Student: This site mixes greasy side chains, exposed backbone and charges of both signs. How can a nanobody cover the nonpolar parts while satisfying the polar ones? The target is from human MAGUK p55 subfamily member 5.

Target: GPLGSGETVKIVRIEKARDIPLGATVRNEMDSVIISRIVKGGAAEKSGLLHEGDEVLEINGIEIRGKDVNEVFDLLSDMHGTLTFVLIPS

Starting nanobody: QVQLVETGGGLVQPGGSLRLSCTASGFTFSKAIMTWYRQAPGKQRELVAVINSGGDSTNYTDSVRGRFTISRDNTKNMVYLQMNSLKPEDTAVYYCNVEFFDSWGQGTQVTVSS

In silico complex, binder last:
Amino acid sequence: GPLGSGETVKIVRIEKARDIPLGATVRNEMDSVIISRIVKGGAAEKSGLLHEGDEVLEINGIEIRGKDVNEVFDLLSDMHGTLTFVLIPS
Amino acid sequence: QVQLVETGGGLVQPGGSLRLSCTASGFTFSKAIMTWYRQAPGKQRELVAVINSGGDSTNYTDSVRGRFTISRDNTKNMVYLQMNSLKPEDTAVYYCNVEFFDSWGQGTQVTVSS
Repeated sequence: GPLGSGETVKIVRIEKARDIPLGATVRNEMDSVIISRIVKGGAAEKSGLLHEGDEVLEINGIEIRGKDVNEVFDLLSDMHGTLTFVLIPS
Repeated sequence: QVQLVETGGGLVQPGGSLRLSCTASGFTFSKAIMTWYRQAPGKQRELVAVINSGGDSTNYTDSVRGRFTISRDNTKNMVYLQMNSLKPEDTAVYYCNVEFFDSWGQGTQVTVSS
């Protein structure tokens, strides 16, 4: 807001079938989890809603910030259906 | 440390077959969705096939459906790609990958040429 918070969050919903990968990889930048690659053929690319450099704050109500990639994998592997991302756009 | 090692590539004539293997470590393999991707020179890396953690659900990009079969062995932490009826357009470096990790092996070169 105008009080200098500086962050704008964006909420996106991506439908992920059980037999299609998300096709988005992440890396850690300090406490942030950043989308590092969108791969052709996955749900992320098809949606057009996720981009390299976006920071992921939450997925389906699960806090992602502060977690390393292994923790993200353990929490979210094999997820499907409607995935709701809370992001800080790049 | 995620490690993915692809093997089984080579030079084959059109109509031939190859079987690719991927040895995986550094994550709980039995929880992972595993994917084969390929990258031809000058092109984006693209999805070829996907298999869920239990091996009971698979999918393929249209250009390989009916010709390629993805499978896995959770006891050996291995993923396979059986490639039949190969065509010149299948020429690429093939990579296996695990969701969320931006970790890639060297890949294995498949060249389909007469």

Tutor: Numbering is sequential along each chain, with no antibody scheme. Replacements are in the binder, and the residues they touch are the target's. All structures and binding effects here are computed and would need experimental confirmation.

Student: Take phenylalanine 100 to tryptophan with phenylalanine 101 to tyrosine. In CDR3, Phe100 touches Phe73 and Leu76 and pairs with Val26's backbone; Phe101 touches Val69, Asn70 and Phe73.

Tutor: Predicted affinity increases, making this the incumbent. Trp100 additionally reaches Leu22, Ile59 and Val72, and Tyr101 hydrogen-bonds to Asn70. Fuller nonpolar burial may help, though this pair cannot divide the credit.

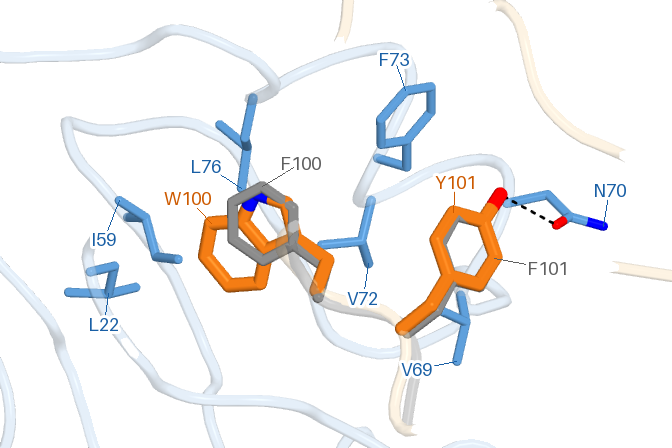
Phenylalanine 100 to tryptophan and phenylalanine 101 to tyrosine near target Leu22, Asn70 and Phe73, with old side chains gray, new ones orange and target residues blue. These views use one predicted model apiece and draw its polar contacts as dashes; the text goes by what most predictions agree on, which may be fewer bonds.

Student: What about threonine 35 to lysine with serine 57 to tyrosine? Thr35 in CDR1 grazes Pro21; Ser57 in CDR2 brushes Arg18 and Asp19.

Tutor: The calculation strongly disfavors this variant. It yields no reliable binding geometry, so contacts cannot explain why.

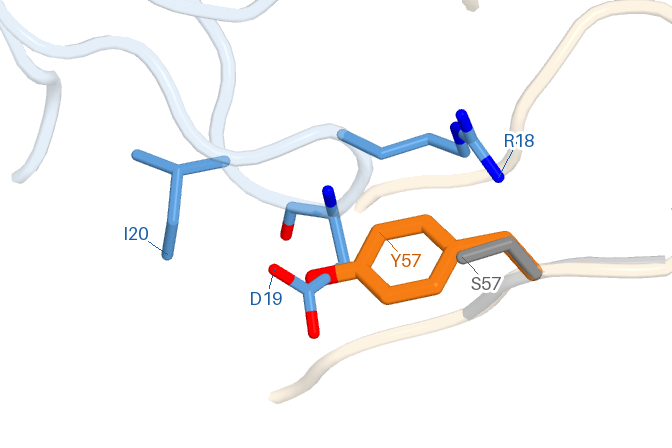
Serine 57 to tyrosine, overlaid on the earlier pose, near target Arg18, Asp19 and Ile20.

Student: And serine 57 to tyrosine alone, beside that same loop?

Tutor: It is predicted to bind much more weakly. Tyr57 lies against Arg18 and hydrogen-bonds to it, while binder Trp104 loses Arg37. Perhaps accommodating the ring shifts the binder; added contacts need not mean improvement.

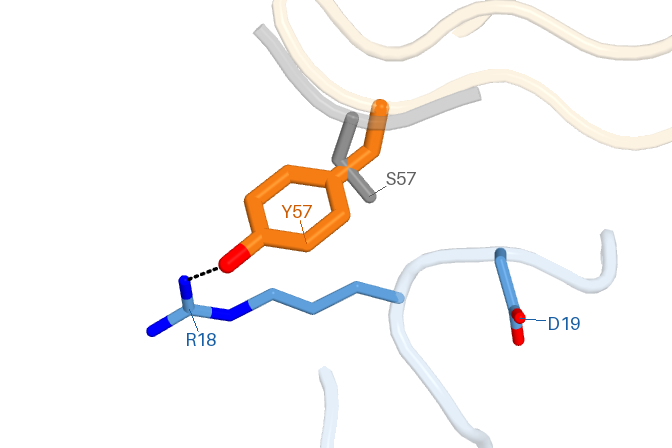
Serine 57 to tyrosine beside target Arg18 and Asp19.

Student: Consider serine 53 to leucine with tyrosine 101 to asparagine. Ser53 in CDR2 has no consistent partner; Tyr101 touches Val69, Asn70 and Phe73.

Tutor: The modelled interaction gets weaker. Leu53 meets Asp78, and Asn101 retains only Phe73. Either nonpolar bulk beside a carboxylate or reduced helix coverage could be responsible.

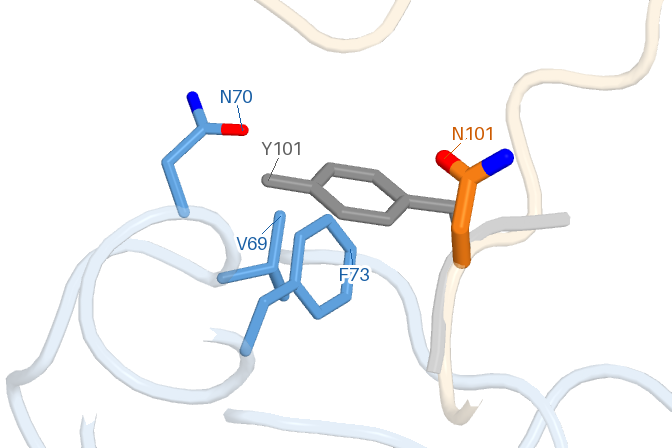
Tyrosine 101 to asparagine near target Val69, Asn70 and Phe73.

Student: How does aspartate 102 to threonine fare? This CDR3 residue touches Thr25, hydrogen-bonds to Ser36 and forms a salt bridge with Arg37.

Tutor: Predicted affinity decreases sharply, and the binder's placement becomes uncertain. Neutral threonine cannot complement arginine's charge, which probably matters.

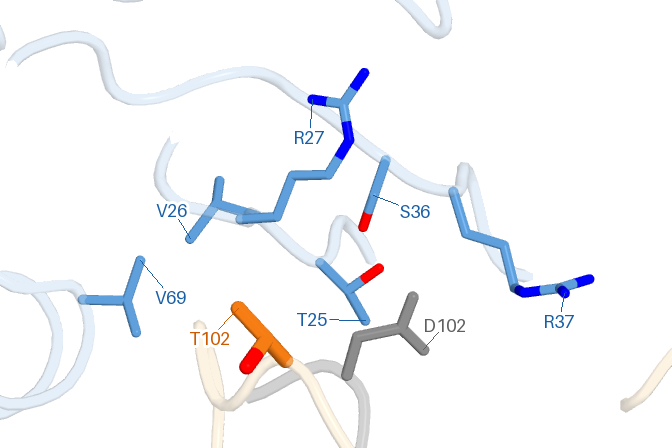
Aspartate 102 to threonine near target Thr25, Ser36 and Arg37.

Student: Take isoleucine 33 to glutamine with asparagine 59 to lysine. Ile33 in CDR1 skims Lys16; Asn59 in CDR2 hydrogen-bonds to Asp19's backbone.

Tutor: Together they are expected to hurt. Gln33 makes only glancing contacts, and Lys59 touches Asp19 and Ile20 without a salt bridge. The lost hydrogen bond may contribute, but neither replacement is isolated.

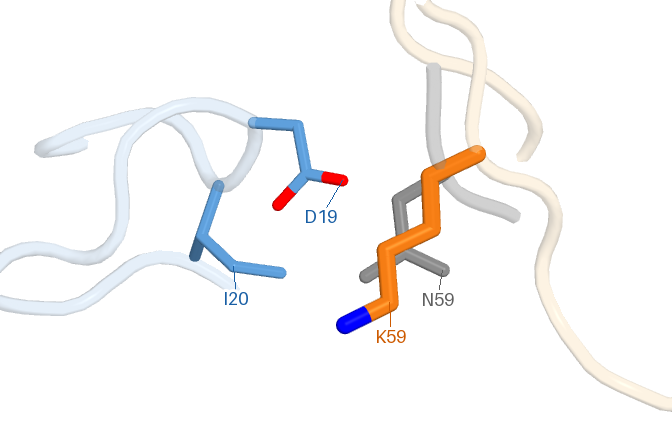
Asparagine 59 to lysine beside target Asp19 and Ile20.

Student: What about threonine 35 to phenylalanine, where threonine just reaches Pro21?

Tutor: That is heavily disfavored by the calculation. The ring rests on Pro21, but binder Leu47 and Asn59 lose hydrogen bonds to the backbone of Lys40 and Asp19, and binder Val98 leaves Phe73. The bulk may wedge the surfaces apart.

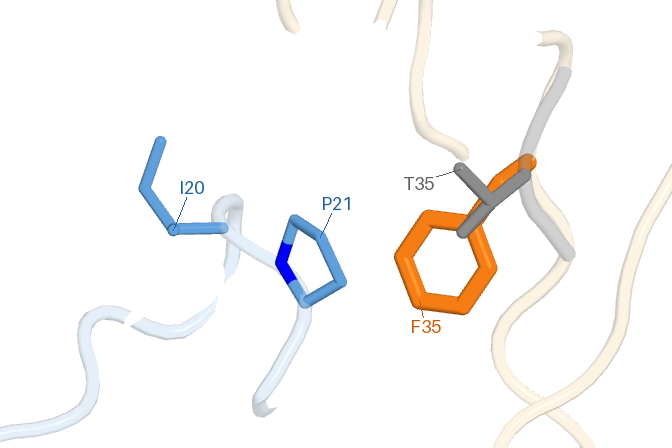
Threonine 35 to phenylalanine near target Ile20 and Pro21.

Student: Consider threonine 28 to methionine with glutamate 99 to asparagine. Thr28 in CDR1 grazes Phe73; Glu99 in CDR3 touches Pro21 and hydrogen-bonds to Leu22's backbone.

Tutor: The variant is predicted to bind far more weakly, with no dependable pose. Removing a carboxylate from backbone NH groups could be costly, though methionine may share the blame.

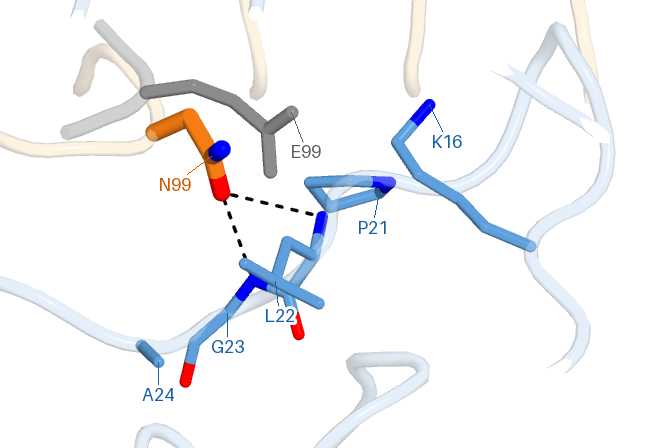
Glutamate 99 to asparagine near target Pro21, Leu22 and Gly23.

Student: And tryptophan 100 back to phenylalanine? Trp100 sits among Leu22, Val26, Ile59, Val72, Phe73 and Leu76.

Tutor: Predicted affinity decreases. Phe100 keeps the Val26 backbone pairing but packs against only Phe73 and Leu76. This isolates a benefit of tryptophan, which probably fills the pocket better.

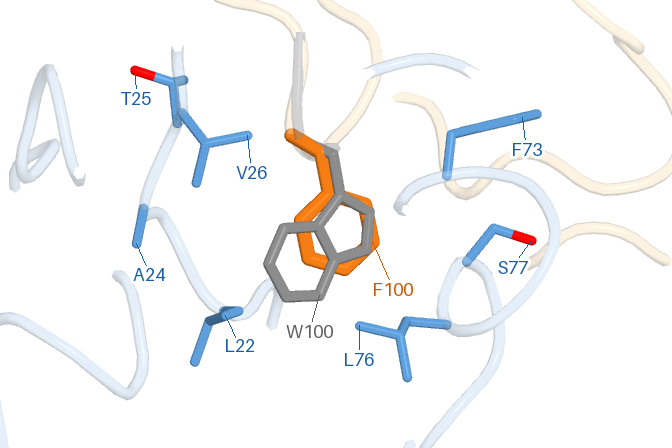
Tryptophan 100 to phenylalanine among target Leu22, Val26, Phe73 and Leu76.

Student: Take threonine 28 to alanine with asparagine 59 to proline. Thr28 still brushes Phe73, and Asn59 bonds to Asp19's backbone.

Tutor: These are expected to hurt badly, and no trustworthy arrangement emerges. Proline cannot donate a hydrogen bond and may distort the binder's strand, but its share is unknown.

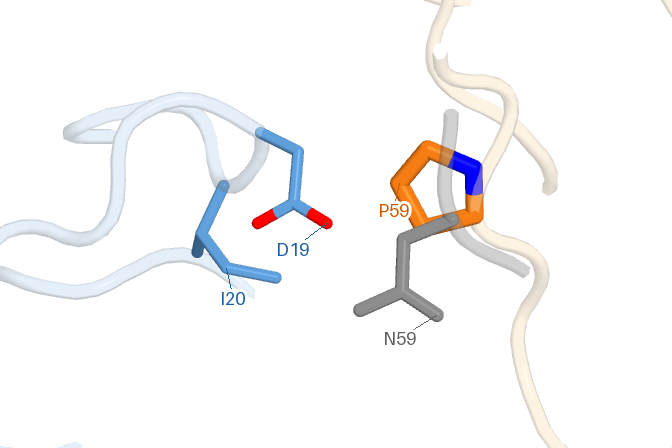
Asparagine 59 to proline near target Asp19 and Ile20.

Student: What about phenylalanine 27 to leucine with tyrosine 101 to valine? Both rings touch Phe73, Phe27 from CDR1, and Tyr101 also meets Val69 and Asn70.

Tutor: The modelled interaction gets much weaker. Leu27 scarcely reaches Phe73, and Val101 keeps only that partner. Binder Trp100 loses Phe73, and Asp102 loses its salt bridge. Shrinking both residues may unsettle CDR3.

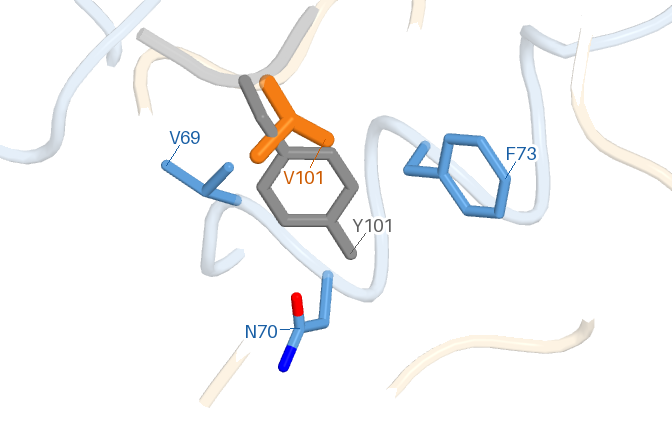
Tyrosine 101 to valine near target Val69, Asn70 and Phe73.

Student: How about glutamate 99 to aspartate? Glu99 lies against Pro21 and Leu22, bonding to the latter's backbone.

Tutor: Predicted affinity increases greatly, and this becomes the incumbent. Asp99 hydrogen-bonds to the backbone of both Leu22 and Gly23, so the shorter chain may position the same charge better. Contacts also shift elsewhere: binder Thr28 bonds to Asp74 and Tyr37 to Lys40's backbone, while Leu47 and Asn59 lose their backbone bonds.

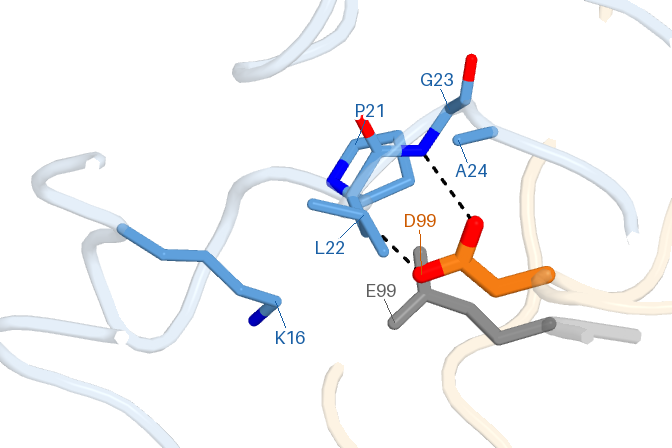
Glutamate 99 to aspartate beside target Pro21, Leu22 and Gly23.

Student: Consider tyrosine 101 to glycine with aspartate 102 to alanine. Tyr101 covers Val69 and Phe73 and bonds to Asn70; Asp102 pairs with Arg37.

Tutor: The calculation disfavors this by a wide margin and cannot place the binder reliably. Losing both helix packing and a charge pair is a plausible cause.

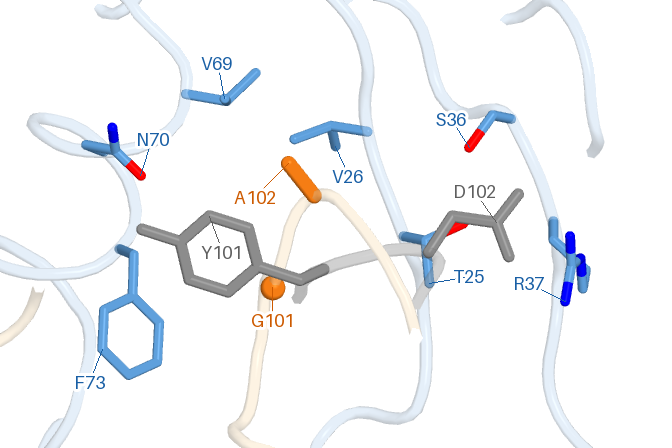
Tyrosine 101 to glycine and aspartate 102 to alanine near target Arg37, Val69 and Phe73.

Student: And aspartate 102 to glycine alone, at the Thr25 and Arg37 contact?

Tutor: It is predicted to bind much more weakly. Gly102 only skims Thr25, and the salt bridge disappears. Together with the threonine result, this suggests the carboxylate matters.

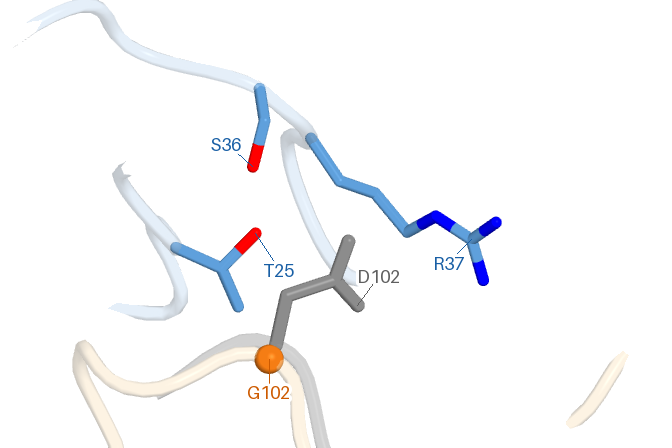
Aspartate 102 to glycine near target Thr25, Ser36 and Arg37.

Student: What about tyrosine 101 to methionine, at Val69, Asn70 and Phe73?

Tutor: Predicted affinity is essentially unchanged, so the incumbent stays. Met101 touches only Phe73, while binder Ser53, Asn59 and Asp102 gain hydrogen bonds to Asp78, Asp19 and Ser36. Those may compensate; the ring and its Asn70 bond appear dispensable.

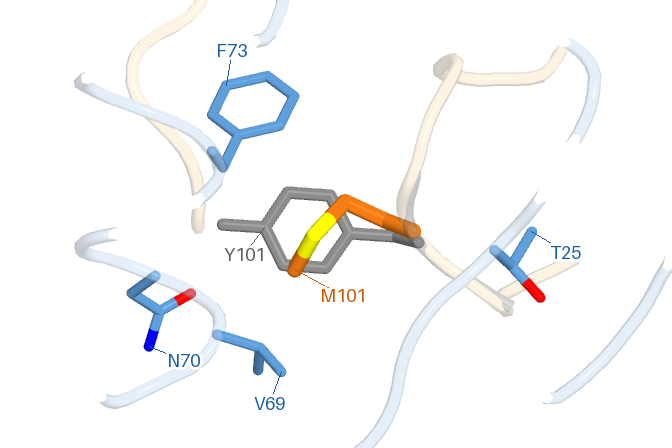
Tyrosine 101 to methionine near target Val69, Asn70 and Phe73.

Student: Take alanine 32 to aspartate in CDR1. Ala32 lightly touches Phe73 and Ser77.

Tutor: This is expected to hurt considerably. Asp32 hydrogen-bonds to Asp78's backbone but brings two negative charges together, and binder Thr28 loses its Asp74 bond. Repulsion probably outweighs the gains, including a salt bridge from binder Lys31 to Asp74.

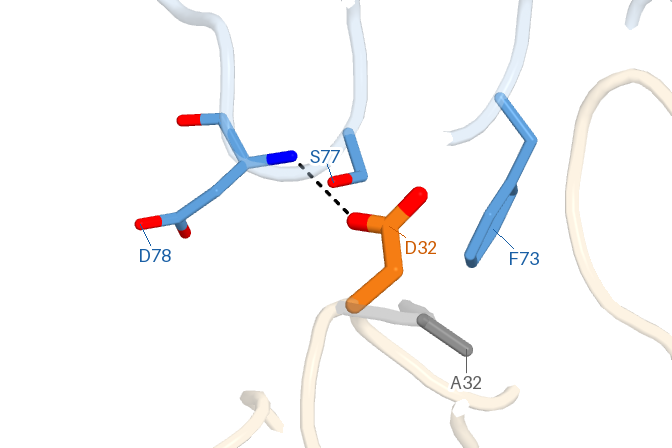
Alanine 32 to aspartate near target Phe73, Ser77 and Asp78.

Student: And threonine 28 to serine with isoleucine 33 to valine? Thr28 bonds to Asp74, and Ile33 now rests on Pro21.

Tutor: The modelled interaction holds about steady, and the incumbent remains. Both contacts survive, presumably because serine keeps the hydroxyl and valine the branched nonpolar surface.

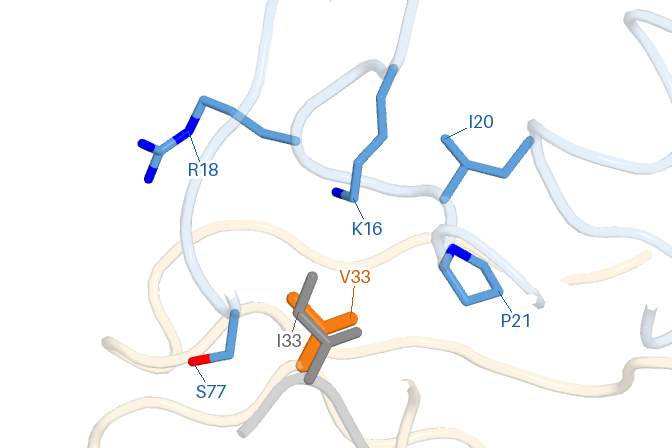
Isoleucine 33 to valine near target Ile20 and Pro21.

Student: Which design comes out best overall?

Tutor: The one combining glutamate 99 to aspartate, phenylalanine 100 to tryptophan and phenylalanine 101 to tyrosine. It is predicted to bind far more tightly than the start, with a confidently modelled interface.

Final nanobody: QVQLVETGGGLVQPGGSLRLSCTASGFTFSKAIMTWYRQAPGKQRELVAVINSGGDSTNYTDSVRGRFTISRDNTKNMVYLQMNSLKPEDTAVYYCNVDWYDSWGQGTQVTVSS

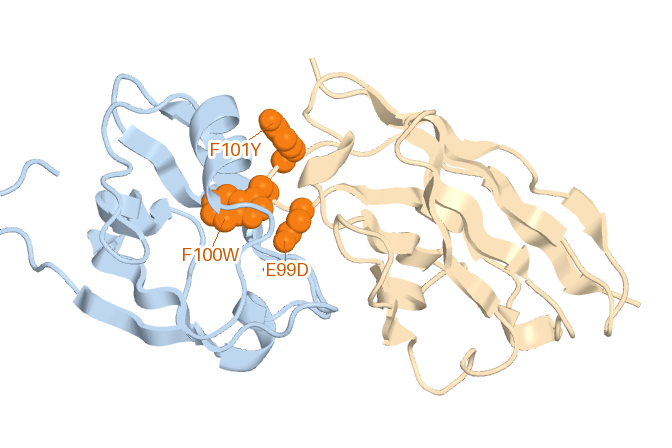
The final complex, with the target pale blue, the binder pale orange and side chains differing from the start as orange spheres.

Student: So what does this target want from a binder?

Tutor: The predictions favor an interface centered on CDR3. Binder position 99 suits a short carboxylate facing the backbone of target Leu22 and Gly23. Position 100 prefers tryptophan in the nonpolar pocket, with its backbone paired to target Val26. Position 101 accepts tyrosine or methionine against target Phe73, and position 102 favors aspartate opposite target Arg37.

Around that core, the calculations tolerate a small hydroxyl side chain at binder position 28 and a branched nonpolar one at 33. They disfavor bulky rings at 35 and 57, negative charge at 32 beside target Asp78, and loss of the carboxylate at 102.